Q: What chemical problem does this site on bacterial holo-[acyl-carrier-protein] synthase pose?

A: It is a mostly helical surface crowded with acidic and basic side chains, with a few hydrophobic ones between them. A binder must make up for the water it strips from those charges. All structures and binding effects here are computed, with none measured in a laboratory.

Q: The target's sequence is: MEIFVGNDIIEVSRIANLIENVKFLHRVFSDAEIEYCEDKANKAQNYAARFAAKEAVFKALSSKLESNYSINWKDISIEKDDNGRPIIVLYNHSEIFDNYRFDVSLSHVSDYAVANVVMYSKN

The starting nanobody, the initial parent, is: QVQLVESGGGLVQAEGSLRLSCLVSGDISSYYLMGWYRQAPGKQREFVARINNEDITGYADSVRGRFTISKDNSKKTLYLQMGSLQPEDTAVYYCRLIQRGSYWGQGTQVTVSS

A model of the two together, with the target as the first chain:
Amino acid sequence: MEIFVGNDIIEVSRIANLIENVKFLHRVFSDAEIEYCEDKANKAQNYAARFAAKEAVFKALSSKLESNYSINWKDISIEKDDNGRPIIVLYNHSEIFDNYRFDVSLSHVSDYAVANVVMYSKN
Amino acid sequence: QVQLVESGGGLVQAEGSLRLSCLVSGDISSYYLMGWYRQAPGKQREFVARINNEDITGYADSVRGRFTISKDNSKKTLYLQMGSLQPEDTAVYYCRLIQRGSYWGQGTQVTVSS
Repeated sequence: MEIFVGNDIIEVSRIANLIENVKFLHRVFSDAEIEYCEDKANKAQNYAARFAAKEAVFKALSSKLESNYSINWKDISIEKDDNGRPIIVLYNHSEIFDNYRFDVSLSHVSDYAVANVVMYSKN
Repeated sequence: QVQLVESGGGLVQAEGSLRLSCLVSGDISSYYLMGWYRQAPGKQREFVARINNEDITGYADSVRGRFTISKDNSKKTLYLQMGSLQPEDTAVYYCRLIQRGSYWGQGTQVTVSS
């Protein structure tokens, strides 16, 4: 079993400013993420956690692979399972889903969001 | 600056069909997400369907296969075709546009009788 780790920390205020740009918002976040986050009272924190998670996924991928995948930011989607726990859904890249699993943990305080990602082989 | 007006709601018998419309007035960005949500009495508003500027769609599991979201850009109108309706689909249905921030319509009542 191969295990790869990525993490990221981000200032919530940076994301709060960036999401006011409609192009940034819709290019970086999946439709599912936007639909979820736009209803939240703390939407900047919710977006910041997801941005950190996407960065963490890219870091985990880069530590295993030398070649660049053509993965767009919105192809990495942080959604929720039936129990409300965060999960990673990867769109358009079944090759990665076929060989690997992703686990994610999110945390935030008022000013910062943190994400930790583990990518591991199914066997 | 943007207003959404839903129409097409009403009373329909179980297994029936209904088409909702949402007219958008005002400026629509090149990047956006549109959707339908619903709220039954005493329940939280829930996601029903979405469509983005590239016509990529998504549906709640409870309506997949029965409902179809579409849009007509020339008429600035969003549609929800609802088929195989059941009493559980009874709710106020809301149109939503997300571009810079979120815009909501006033809602249209759909009542499905058994």

Numbering runs sequentially along each chain, without an antibody scheme. What does the binder swap Q99Y do in CDR3?

A: It is predicted to be damaging. Gln99 hydrogen-bonds through its backbone to target His26, whereas Tyr99 makes no lasting contact, and binder Tyr31 also leaves His26. Tyrosine has the same backbone atoms, so its ring probably shifts the loop.

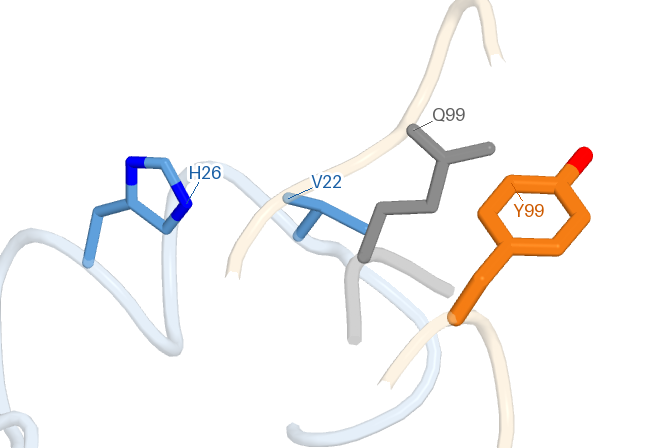
Q99Y near target Val22 and His26, with the old side chain gray, the new one orange and target residues blue. Here and below, any dashes link polar atoms that lie close in one sampled model; the text counts only contacts that most of the models share.

Q: What about Y31V in CDR1?

A: Predicted affinity decreases. Tyr31 lies against target Lys23, His26 and Arg27, which valine seems too short to reach. Binder Tyr32 picks up His26, but CDR3 loses its contacts with target Glu20, His26 and Ile34.

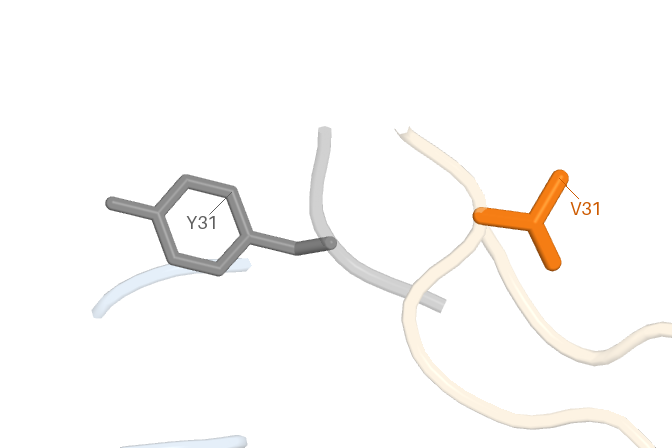
Y31V, with the old binder overlaid on the new pose and no target residue near enough to draw.

Q: And L33F, also in CDR1?

A: This mutant is strongly disfavored by the calculation. Leu33 rests on target Asp31 and Ile34, but phenylalanine yields no reliable binding arrangement. A large nonpolar ring may fit poorly so close to acidic groups.

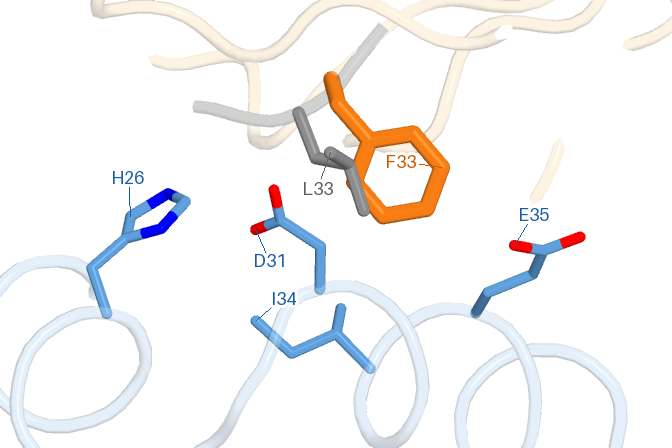
L33F with target His26, Asp31, Ile34 and Glu35.

Q: How does its neighbor respond to Y32I?

A: The swap is expected to hurt. Tyr32 only grazes target His26, while isoleucine reaches Val22, Leu25 and Ile34. However, binder Tyr31 loses Lys23 and His26, and Gln99 loses its hydrogen bond. The new hydrophobic packing apparently costs more than it returns.

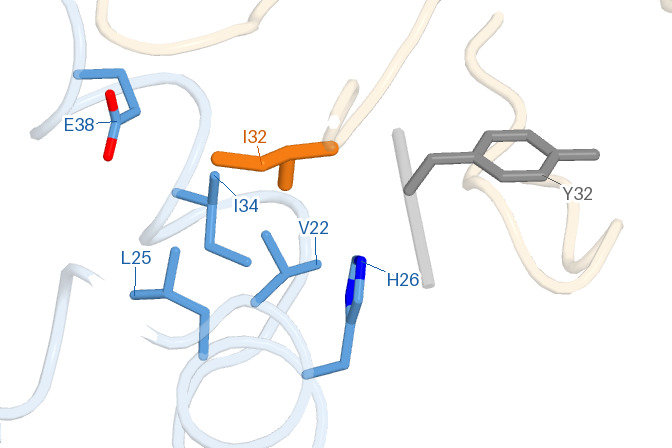
Y32I with target Val22, Leu25, His26, Ile34 and Glu38.

Q: What does L33H do?

A: It is predicted to be tolerated. Histidine keeps leucine's contacts and hydrogen-bonds to target Asp31 and Glu35, which may explain why this ring fits where phenylalanine does not. Binder Arg50 and Ile98 gain packing on Glu35, but losses at Tyr37, Ile98 and Arg100 may offset the gains.

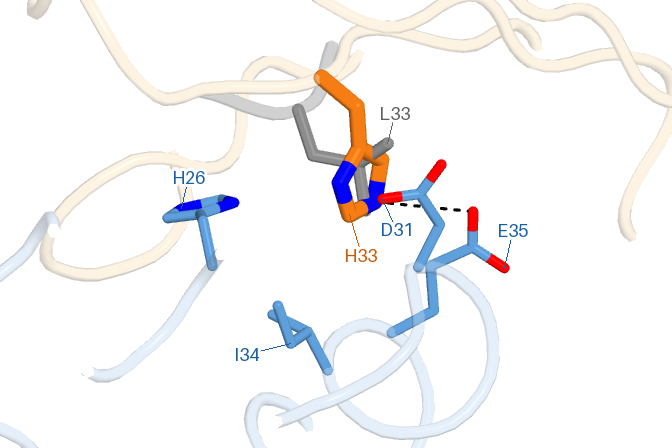
L33H with target His26, Asp31, Ile34 and Glu35.

Q: How does N52K fare in CDR2?

A: Predicted affinity decreases sharply. Asn52 sits against target Asp31 and hydrogen-bonds to it, while the lysine mutant has no dependable pose. Lysine could pair with an aspartate, but may be too long here.

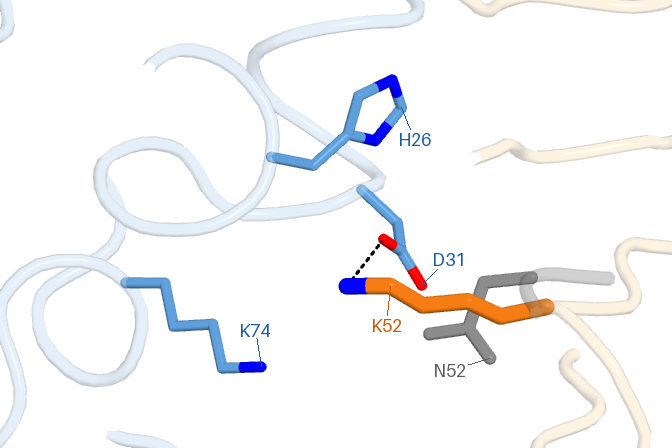
N52K with target His26, Asp31 and Lys74.

Q: What happens with Y32R in CDR1?

A: It is predicted to be very damaging. Tyrosine's light touch on target His26 gives way to an uncertain pose. So slight a contact cannot explain this, though arginine may disturb the loop or bring charge near hydrophobic residues.

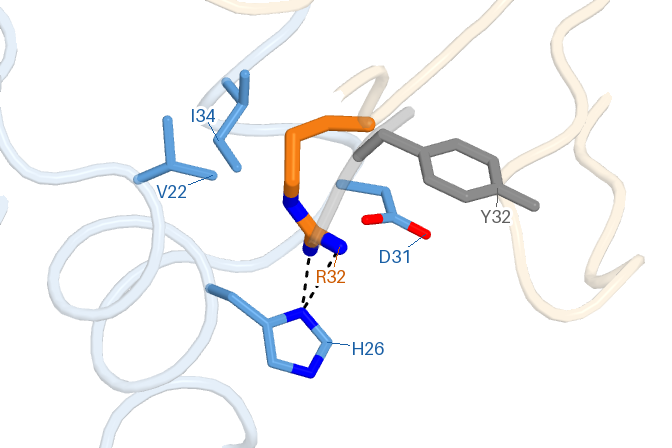
Y32R with target Val22, His26, Asp31 and Ile34.

Q: And N52L in CDR2?

A: It is predicted to diminish binding greatly, with no convincing pose. Leucine is close to asparagine in size, but its side chain cannot hydrogen-bond to target Asp31. Together with lysine, this suggests a need for both compactness and polarity.

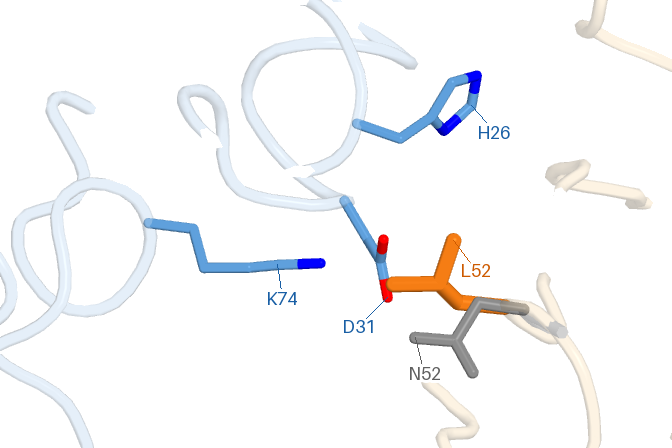
N52L, overlaid on the parent's pose, with target His26, Asp31 and Lys74.

Q: What about R96K in CDR3?

A: Predicted affinity is essentially unchanged. Arg96 forms a salt bridge with target Asp39 and a hydrogen bond to the Glu35 backbone, while lysine only brushes Asp39. Binder Tyr37 and Gln99 also lose contacts. Retaining the positive charge may be enough.

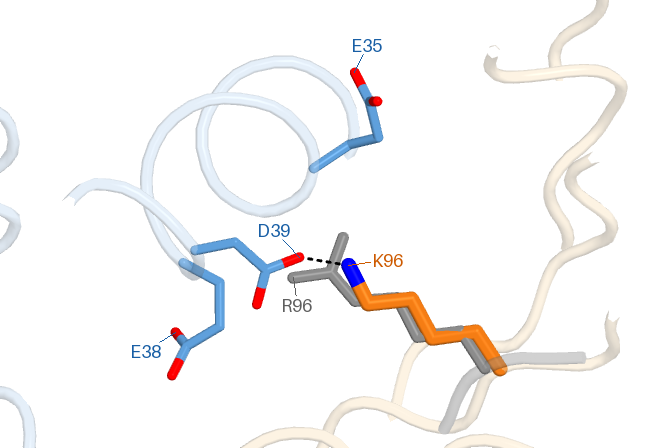
R96K with target Glu35, Glu38 and Asp39.

Q: How does I98L compare, in the same loop?

A: It is disfavored by the calculation. Ile98 touches target Ile34 and Glu38, but leucine keeps only Glu38. Binder Leu33 also loses Ile34, and Gln99 its bond to His26. These side chains are isomers, so the position of the branch probably matters.

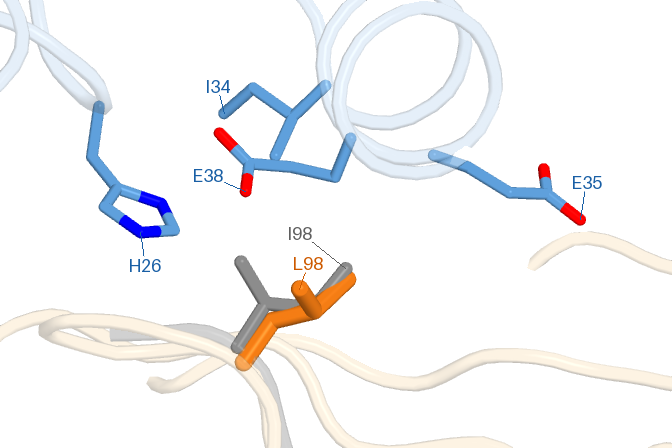
I98L with target His26, Ile34, Glu35 and Glu38.

Q: And I98G?

A: It is expected to hurt badly, and no trustworthy pose emerges. Glycine removes the side chain that covers target Ile34 and Glu38, and may also loosen the loop.

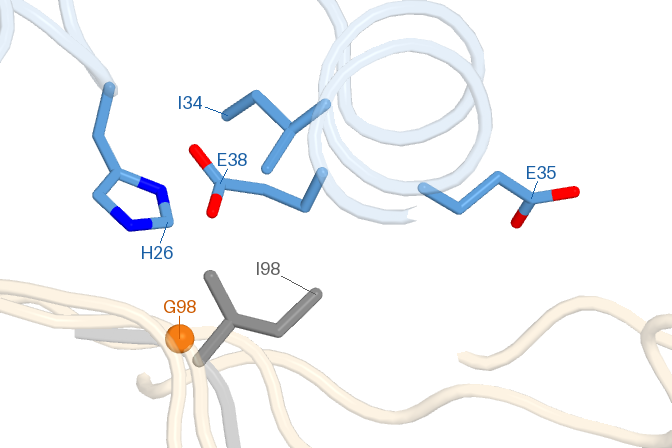
I98G with target His26, Ile34, Glu35 and Glu38.

Q: What does I56R do in CDR2?

A: The calculation treats it as neutral. Ile56 scarcely reaches target Asp31, and arginine finds no stable partner, so this position seems peripheral.

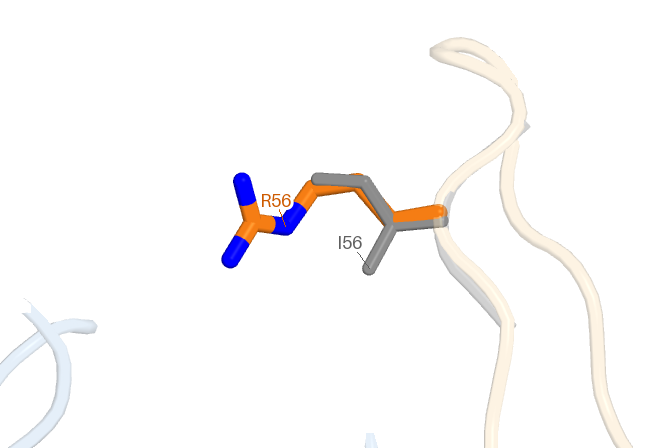
I56R, with no target residue near enough to draw.

Q: What about R100G in CDR3?

A: This mutant is predicted to be tolerated. Arg100 hydrogen-bonds to the backbone of target Glu20, while glycine just skims Val22. Binder Tyr31 gains Val22, and Gln99 loses its bond to His26. The arginine appears dispensable.

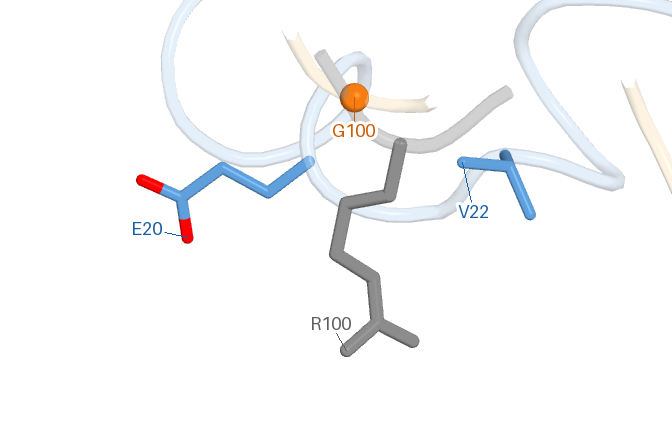
R100G with target Glu20 and Val22.

Q: How does Y31E fare in CDR1?

A: It is predicted to boost binding, and this mutant becomes the parent. Tyrosine packs against target Lys23, His26 and Arg27, whereas glutamate keeps His26 and forms a salt bridge with Arg27. Binder Arg100 loses its bond to the Glu20 backbone. Unlike valine, glutamate offers reach and negative charge, which likely suit this basic patch.

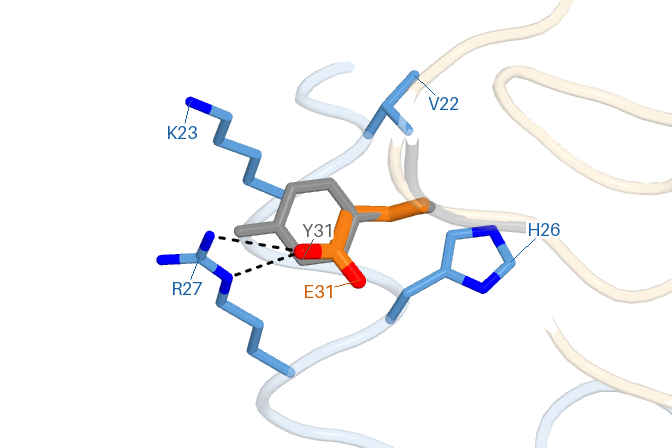
Y31E with target Val22, Lys23, His26 and Arg27.

Q: With Glu31 in place, what does Y32N do?

A: Predicted affinity stays about level, so the swap is not kept. Asparagine, like tyrosine, only grazes target His26, and framework Tyr37 of the binder gains a hydrogen bond to Glu35. Neutral polar residues may suit position 32 better than isoleucine or arginine, although those enter a different parent.

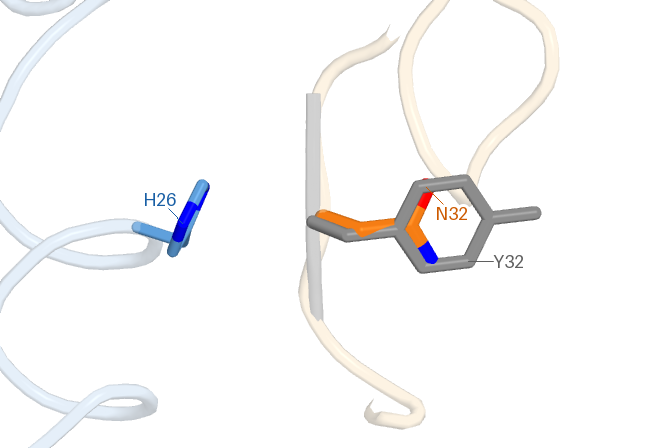
Y32N with target His26.

Q: And R100V in CDR3?

A: It is predicted to be advantageous and is carried forward. In this parent, Arg100 forms a salt bridge with target Glu20 and touches Val22. Valine gives up the bridge and packs against both. An exposed ion pair may be worth less than compact nonpolar packing, which glycine cannot supply.

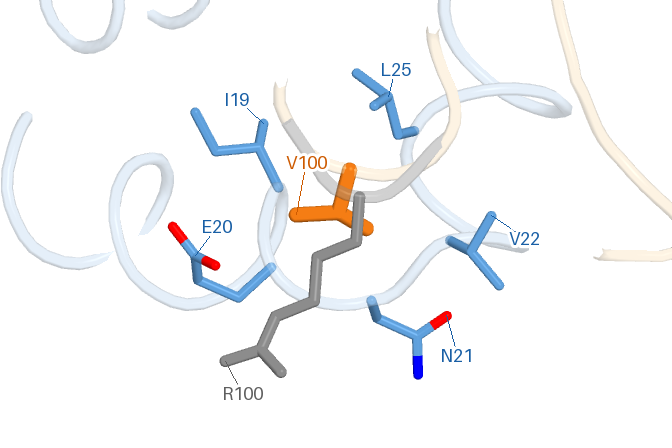
R100V with target Ile19, Glu20, Asn21, Val22 and Leu25.

Q: Which design comes out best overall?

A: The one carrying Y31E and R100V. The calculation strongly favors it over the start, and its modelled interface is confident. Its sequence is: QVQLVESGGGLVQAEGSLRLSCLVSGDISSEYLMGWYRQAPGKQREFVARINNEDITGYADSVRGRFTISKDNSKKTLYLQMGSLQPEDTAVYYCRLIQVGSYWGQGTQVTVSS

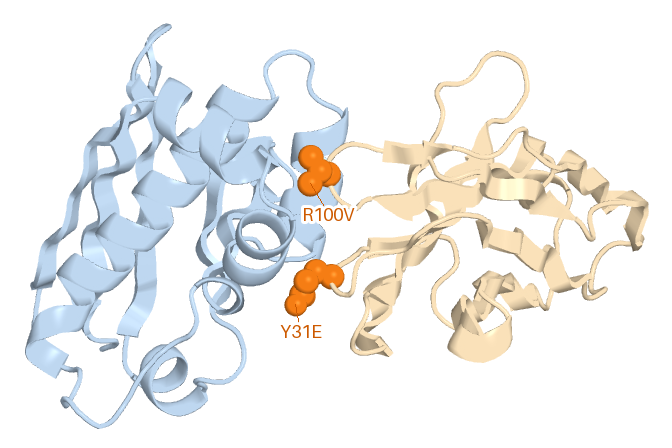
The final complex, with the target pale blue, the binder pale orange and the changed side chains as orange spheres.

Q: What does this target want from a binder?

A: The predictions favor an acidic side chain at binder position 31, facing target Lys23, His26 and Arg27, and a compact hydrophobe at 100, against Glu20 and Val22. Around target Asp31 and Ile34, they favor the short polar Asn52, leucine or histidine at 33, and the branched Ile98. Binder Gln99 is best retained beside His26.

Positive charges meet the target's acids, with binder Arg50 at Glu35 and Arg96 at Asp39, where lysine is also tolerated. Binder Arg50 and Phe47, which packs on Glu35, are never varied, so their importance is untested.

The predictions argue against valine at binder position 31, isoleucine or arginine at 32, phenylalanine at 33, lysine or leucine at 52, leucine or glycine at 98, and tyrosine at 99.